The target is a DUF4352 domain-containing protein from Mycobacteriaceae.

Target sequence: MRRWVVALGVLAVSLVSCSAEPTENTAADSSPAPRQTPASRPAAHIGQTLDLMRIGGQQIAVTLMEVIAPATVPNGWGAAGKTYLATKLRIENAGTTTIVGNSNSDVSVVGSDDQNYAADFATVTECQDFGYGWFLIPAGSSNTGCVVFALPTGVTAAKVRYSPSSGISDDIGEWLNP

Starting minibinder: NQKEEKIKRMMIMLMMKYLILMEKIEKYINGGKNEENMKEVIIYYLEFLVMVRKVKKQLRELLKQ

Predicted complex (target, then binder):
């Protein structure tokens, strides 16, 4: 079980070693923190679709359709000191086999405080979740739903992040939320 | 109460993942012990462990309130 995960990690290191030597551009183009970050996509904007790969080679196309902020937790059940928001996503299966996954495990928010926020299990009135976060999508089909977050009051969502296969895939997508 | 509702949702999420994992294990054992079925079991198991970690963290935080 753990051995092929380690082998994949070794291959990724080897690929970085092979590519890092040929291009001096790496040193010129990326100063801040890229040398310690795995390969990643450029950030997108809300409404744009990102083509992402789940572990095992399953392809998905994910669109951040909307960020609803603030969002309303019914019956006054929101936690004190929190502002709720919902990210509305469309997940399309661009592969050839049915996929099963969980949006609450895959989606996170980077706050204006540079902190990462996992999905909250609260519901909001403005949109429907994926059914406890679960989606089952046949090849060529899509599902749309919301993932809810509770941020400290005064913190806004700076980015929405999709990490396929509950973050086990290294193919991470991000959308900027101005 | 909102704590109980959040706990129910977390437990349902975990139970669904566990049931899917058991289905994948059964497929590997009964439907063909091949590399593709074994990889699928491994992937679902790793996802389950990640999900357990996330739920445990969120539950701990919820109980501090």
């Amino acid at each position: 079980m753990r051995r092929w995960v380690v082998a994949l990690g070794v291959l990724a290191v080897s690929l970085v070693s092979c590519s890092a030597e040929p291009t001096e551009n790496t040193a010129a183009d990326s100063s801040p923190a890229p040398r310690q970050t795995p390969a990643s996509r450029p950030a997108a904007h809300i409404g744009q679709t990102l083509d992402l790969m789940r572990i095992g080679g399953q392809q998905i196309a994910v669109t951040l359709m909307e960020v609803i902020a603030p969002a309303t937790v019914p019956n006054g059940w929101g936690a004190a000191g929190k502002t709720y928001l919902a990210t509305k996503l469309r997940i399309e299966n661009a592969g050839t086999t049915t996929i099963v996954g969980n949006s609450n495990s895959d989606v996170s928010v980077v706050g204006s405080d540079d902190q990462n926020y996992a999905a909250d299990f609260a519901t909001v009135t403005e949109c429907q979740d994926f059914g406890y976060g679960w989606f089952l999508i046949p090849a060529g089909s899509s599902n749309t739903g919301c993932v809810v977050f509770a941020l400290p009051t005064g913190v806004t969502a700076a980015k929405v992040r999709y990490s396929p296969s509950s973050g086990i895939s290294d193919d991470i997508g991000e959308w900027l939320n101005p | 109460n909102q704590k109980e509702e959040k706990i129910k949702r977390m437990m349902i999420m975990l139970m669904m993942k566990y049931l899917i994992l058991m289905e994948k294990i059964e497929k590997y054992i009964n439907g063909g012990k091949n590399e593709e079925n074994m990889k699928e079991v491994i992937i679902y198991y790793l996802e389950f462990l990640v999900m357990v970690r996330k739920v445990k963290k969120q539950l701990r935080e919820l109980l501090k309130q």

All structures and binding effects here are model predictions, so experiments could tell a different story.

The first variant carries the binder mutations R9->G and Q65->E, and the pair is predicted to be neutral. In the starting design, R9 in helix 1 forms a salt bridge with target D129, lies against target F121 and Y132, and hydrogen-bonds to the F121 backbone. Glycine only grazes those rings. At the binder's C-terminus, E65 gives up the faint contact Q65 has with target A79. The pose shifts, and binder Q58 stops packing against target F121. These losses do not explain an unchanged ranking, though the two mutations may offset each other. The starting design remains the parent, the best design so far and the base for the next variant.

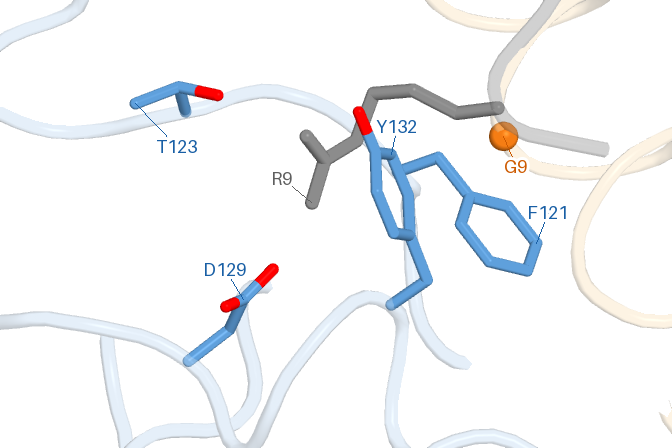
R9->G beside target F121, T123, D129 and Y132, with the old side chain gray, the new one orange and target residues blue. These views use one predicted model apiece and draw its polar contacts as dashes; some don't hold up in repeat predictions, and the text doesn't count them.

With R9->W and I12->T, computed binding goes down. In the parent, both helix 1 residues rest against target Y132, whereas the variant cannot be placed reliably on the target. Tryptophan cannot replace arginine's charge pairing with target D129, and threonine offers the ring less nonpolar surface than isoleucine, so either could be responsible. Neither is kept.

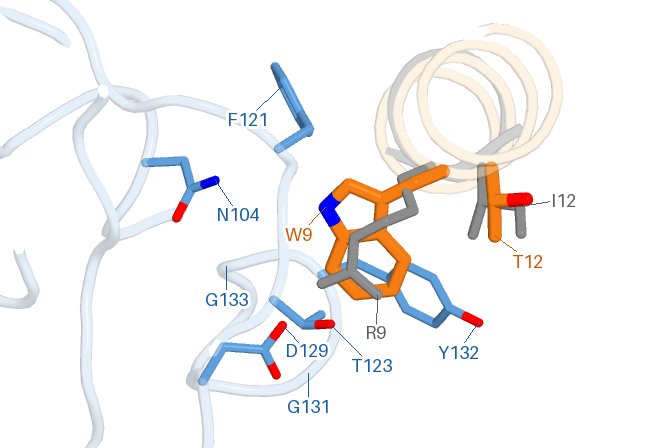
R9->W and I12->T, overlaid on the parent's pose, with target F121, D129 and Y132.

The variant combining Q2->Y and M16->G ranks better. In the binder's N-terminal loop, Y2 still packs against target W77 but lacks glutamine's hydrogen bond to that residue's backbone. In helix 1, G16 loses most of methionine's contact with target W134. The binder resettles, bringing its R9 against target T123 and its M13 against target N104, while its K17 gains a hydrogen bond to target S166. An aromatic partner may suit W77, or removing a side chain may let the helix seat differently. Both mutations pass into the new parent.

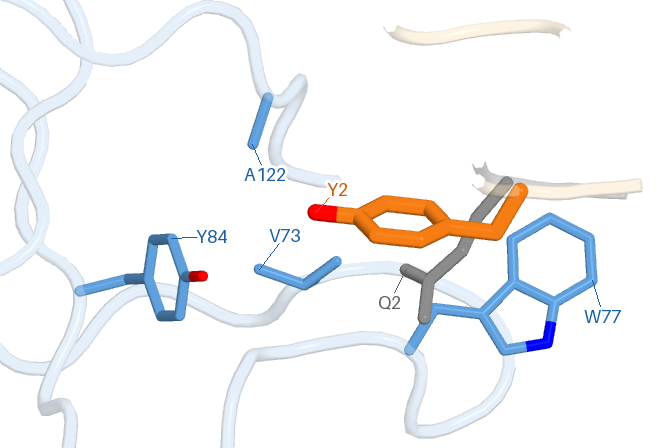
Q2->Y with target V73, W77, Y84 and A122, the earlier binder overlaid on the variant's pose.

M13->N together with V55->K is predicted to be strongly deleterious. The parent's M13, in helix 1, fits against target N102, N104 and F121, and its V55 meets the same phenylalanine from helix 2. No dependable pose emerges for the variant. Putting a short amide and a charge beside an aromatic ring plausibly spoils a hydrophobic contact shared by both helices. The parent is unchanged.

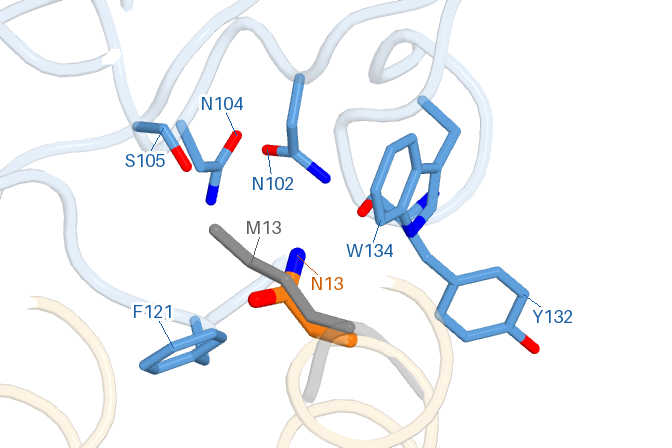
M13->N, overlaid on the parent's pose, among target N102, N104, S105 and F121.

M38->L alone leaves computed binding about where it is. Neither side chain makes a lasting contact with the target from this helix 2 position, and exchanging one hydrophobic residue for another probably disturbs little. The parent keeps M38.

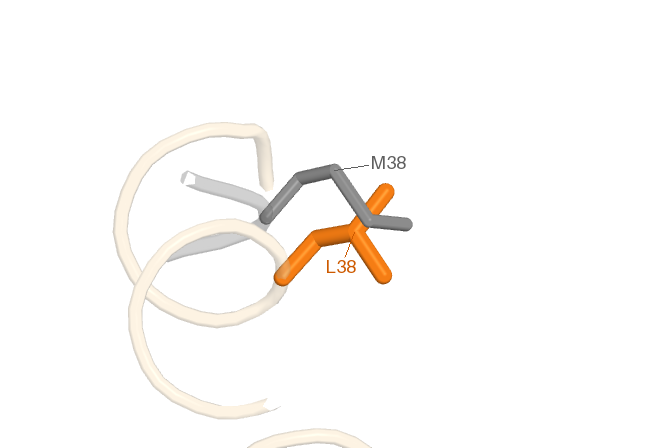
M38->L, with no target residue near enough to draw.

Computed binding falls sharply with M10->T and M13->L. Both helix 1 methionines lie against target F121 in the parent, and M13 also reaches target N102 and N104. The variant's placement is too uncertain to read contacts from. Leucine stays hydrophobic but is branched, so it may fit poorly where flexible methionine fits well; alternatively, threonine may be too small and polar to cover F121. Both mutations are dropped.

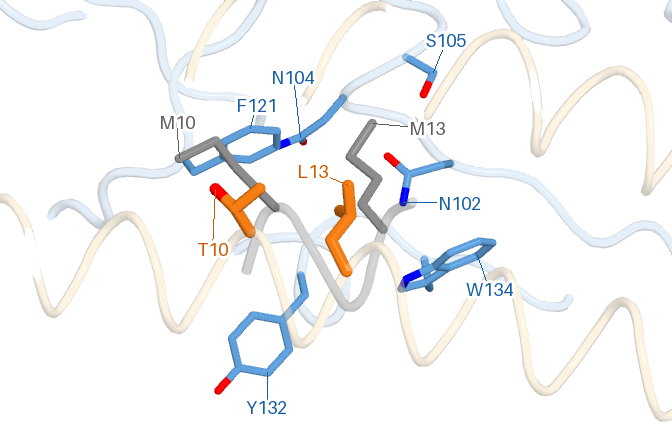
M10->T and M13->L with target N102, N104, F121 and W134.

A variant with F48->M and Q58->N, both in helix 2, ranks worse. Position 48 has no persistent target contact with either side chain. The parent's Q58 hydrogen-bonds to the backbone of target A119 and F121, while N58 retains only the packing against F121. The bond from binder K17 to target S166 also disappears. Asparagine is one methylene shorter and may fall short of the backbone, although an indirect effect of F48->M cannot be excluded. The parent stands.

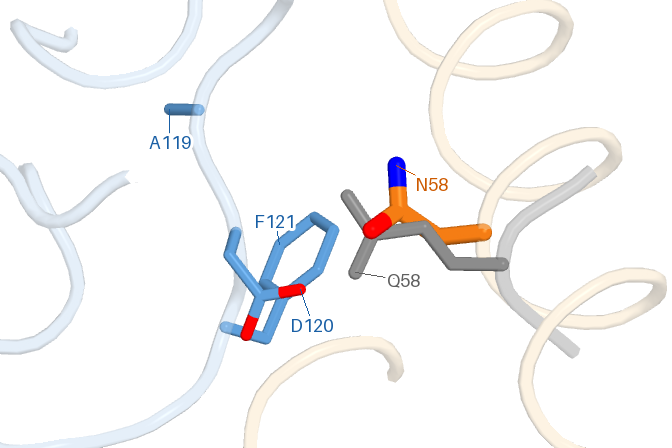
Q58->N beside target A119, D120 and F121.

Pairing I12->F with F48->V is predicted to be deleterious. In the parent, I12 leans on target Y132 and F48 has no regular target partner. The model finds no convincing arrangement for the variant. Phenylalanine could crowd Y132, or the smaller, β-branched valine could unsettle helix 2, but the contacts cannot decide between these. Neither is carried forward.

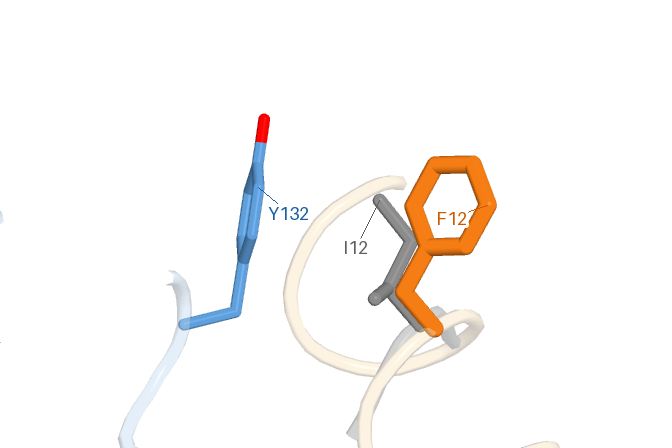
I12->F, overlaid on the parent's pose, next to target Y132.

M10->F with M51->Q lowers computed binding. The parent's M10 packs against target F121, and its M51, in helix 2, only brushes target S105. Where the variant sits is unresolved. A rigid ring may fit beside F121 less easily than methionine, or glutamine may be too polar for position 51. Both methionines stay.

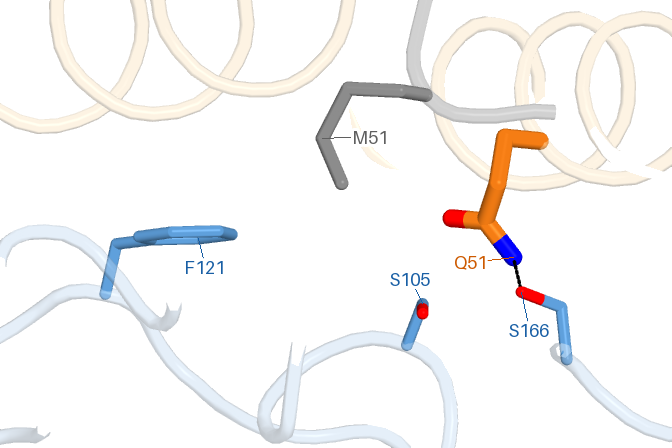
M51->Q with target S105, F121 and S166.

V50->T and Q58->R, both in helix 2, are together predicted to be beneficial. V50 has no stable target contact in the parent, while T50 lightly touches target S166 and I168. R58 keeps the hydrogen bond to the backbone of target A119 and packs against target A118 instead of F121. As the pose moves, binder M51 settles against target S105 and S166, although binder M13 leaves target N104 and binder K54 loses its bond to the S105 backbone. Arginine's reach and threonine's hydroxyl may suit these partly polar loops, but neither can be credited alone. This variant becomes the parent.

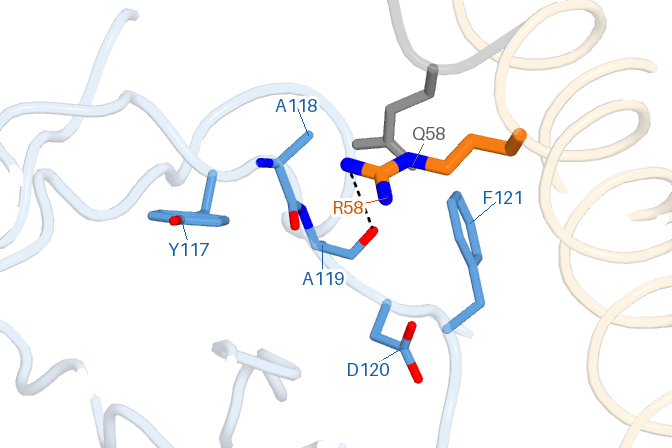
Q58->R alongside target A118, A119, D120 and F121.

The variant bearing I25->V in helix 1 and L49->Q in helix 2 ranks about level with the parent. Neither position engages the target consistently before or after mutation, which probably explains the tolerance even though the pose shifts. The mutations are not retained.

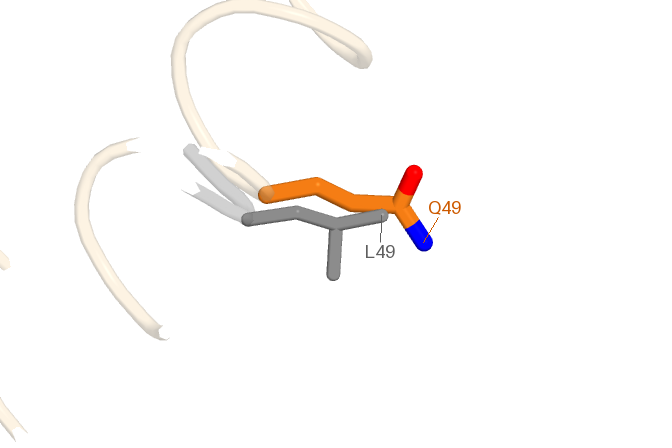
L49->Q, with no target residue within drawing range.

N1->L plus L46->F ranks far worse. The parent's contacts here are marginal: N1 grazes target W77 from the N-terminal loop, and L46 grazes target I168 from helix 2. The variant has no trustworthy pose, and such light contacts do not explain so large a drop. The parent is kept.

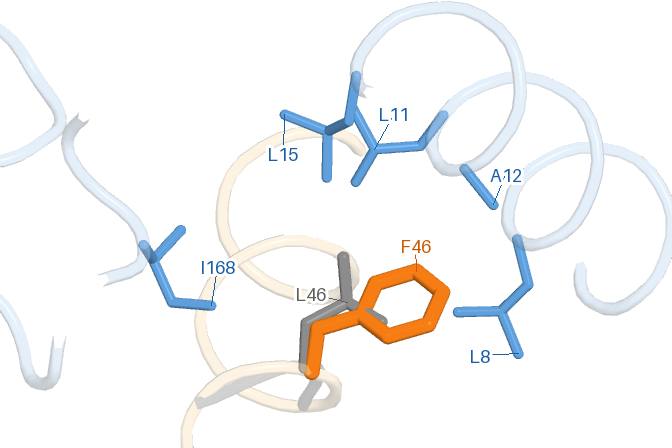
L46->F, overlaid on the parent's pose, with target L8, L11, A12, L15 and I168.

R9->G, now on its own, is predicted to be strongly deleterious. It removes the side chain that pairs with target D129 and lies against target F121 and Y132, and the binder no longer docks in a well-defined way. Those interactions probably anchor helix 1, and glycine may also loosen the helix itself. The neutral result in the first variant came with Q65->E and a different parent, either of which could have masked the cost. R9 stays.

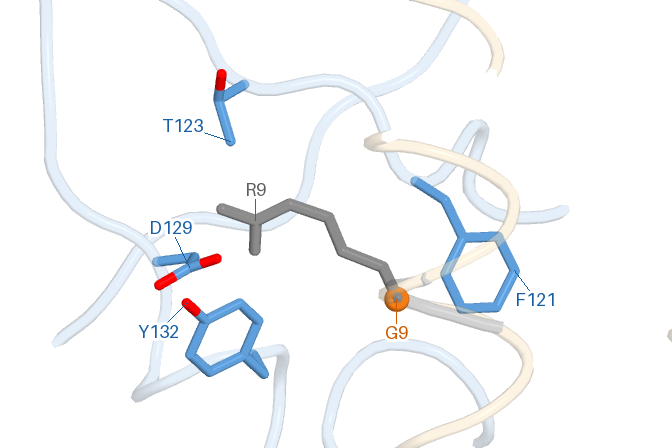
R9->G, overlaid on the parent's pose, with target F121, T123, D129 and Y132.

With Q65->E alone, computed binding goes up by a large margin. The terminal residue trades a faint contact with target A79 for a place near target D120, whose like charge should repel it, so the local contacts do not explain the gain. The accompanying change of pose may. Binder K6 now hydrogen-bonds to target Y84 and packs against D120, and binder Y45 gains contact with target V16. In exchange, binder K17 loses its hydrogen bond to target S166, binder M51 leaves that serine, and binder R58 releases the backbone of target A119. The variant is the new parent.

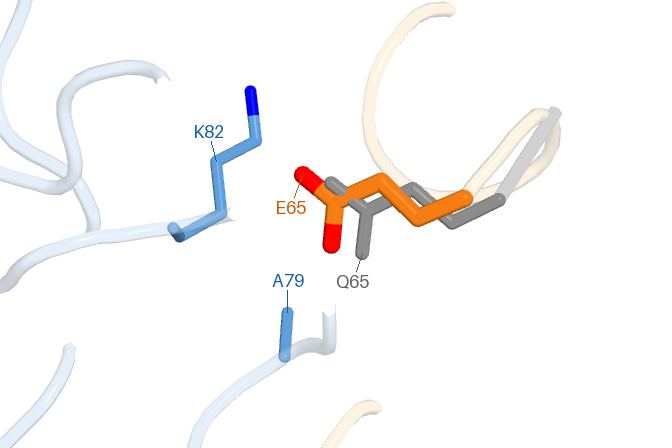
Q65->E with target A79 and K82, the earlier binder overlaid on the variant's pose.

Y45->V sends computed binding steeply down. From helix 2, the parent's tyrosine both packs against target A12, L15 and V16 and hydrogen-bonds to their backbone. Valine holds none of these contacts. The pose changes too: binder K6 loses its bond to target Y84 and its packing against target D120, and binder I20 leaves target V100. Renewed contacts with target N104 and S166 evidently do not compensate. A long aromatic side chain with a polar tip seems well matched to this hydrophobic target helix, and Y45 is kept.

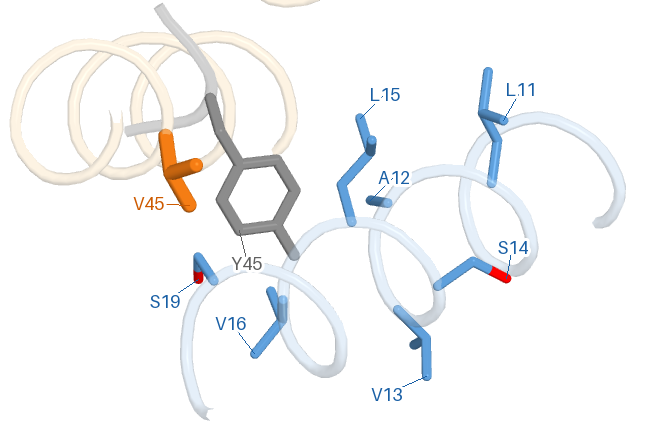
Y45->V facing target L11, A12, L15 and V16.

The variant with M11->L and E65->K ranks far worse. Binder position 11, in helix 1, has no sustained target contact either way. K65 has none either, even though lysine could in principle pair with target D120. The contact changes seen with Q65->E reverse: binder K17, M51 and R58 recover their earlier interactions, while binder K6 and Y45 lose those they had gained. This suggests that glutamate at 65 favors the better-ranked pose, though M11->L may contribute to the drop. Neither mutation is adopted.

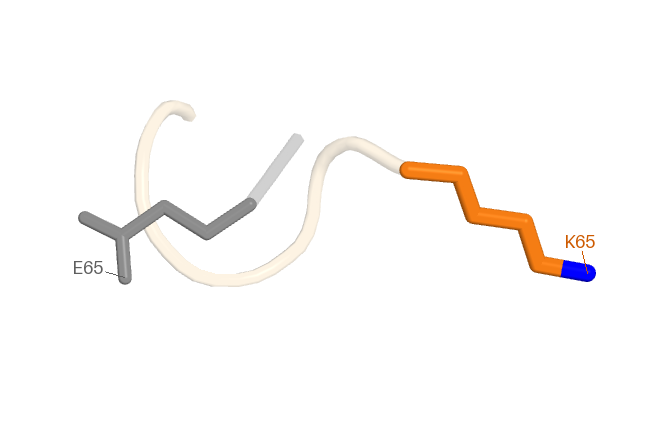
E65->K, the earlier binder overlaid on the variant's pose, with no target residue close enough to draw.

The best design overall carries Q2->Y, M16->G, V50->T, Q58->R and Q65->E. It ranks far better than the start, and its interface is predicted with confidence.

Final sequence: NYKEEKIKRMMIMLMGKYLILMEKIEKYINGGKNEENMKEVIIYYLEFLTMVRKVKKRLRELLKE

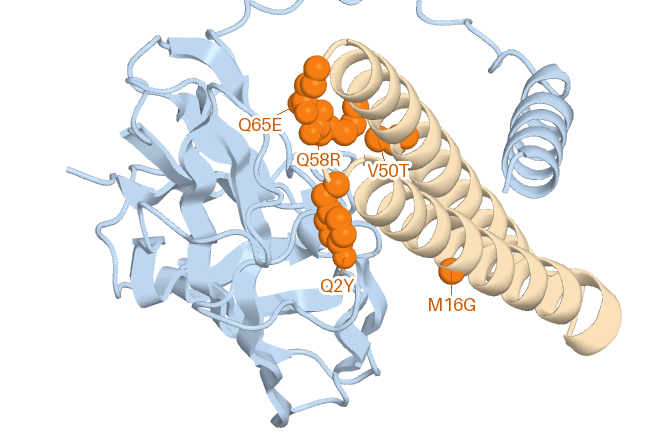
The whole final complex, with the target pale blue, the binder pale orange and side chains that differ from the start as orange spheres.

Against this target, the predictions favor a binder that covers the aromatic residues with nonpolar surface and meets nearby acidic residues with long, positive side chains. In helix 1, that means arginine at 9 for target D129, F121 and Y132, a preference supported by a single mutation. Methionines at 10 and 13 against target F121 and isoleucine at 12 against target Y132 also appear favored, though that evidence comes from paired mutations. In the final model, binder Y2 covers target W77, binder K17 and I20 cover target W134, and binder K6 and R58 form salt bridges with target D120.

In helix 2, the clearest predicted preference is for tyrosine over valine at 45, giving both packing and backbone hydrogen bonds at target A12, L15 and V16. Binder T50 and R58 are favored as a pair, as are Y2 and G16 earlier in the chain. At the C-terminus the predictions favor glutamate, apparently through its effect on the pose. They disfavor stripping the side chain at binder position 9 or shrinking it at 45 and, less certainly, placing polar residues at 10, 13 or 55, asparagine at 58 or lysine at 65. The substitutions tried at 25, 38 and 49, which make no steady contact with the target, do little to computed binding.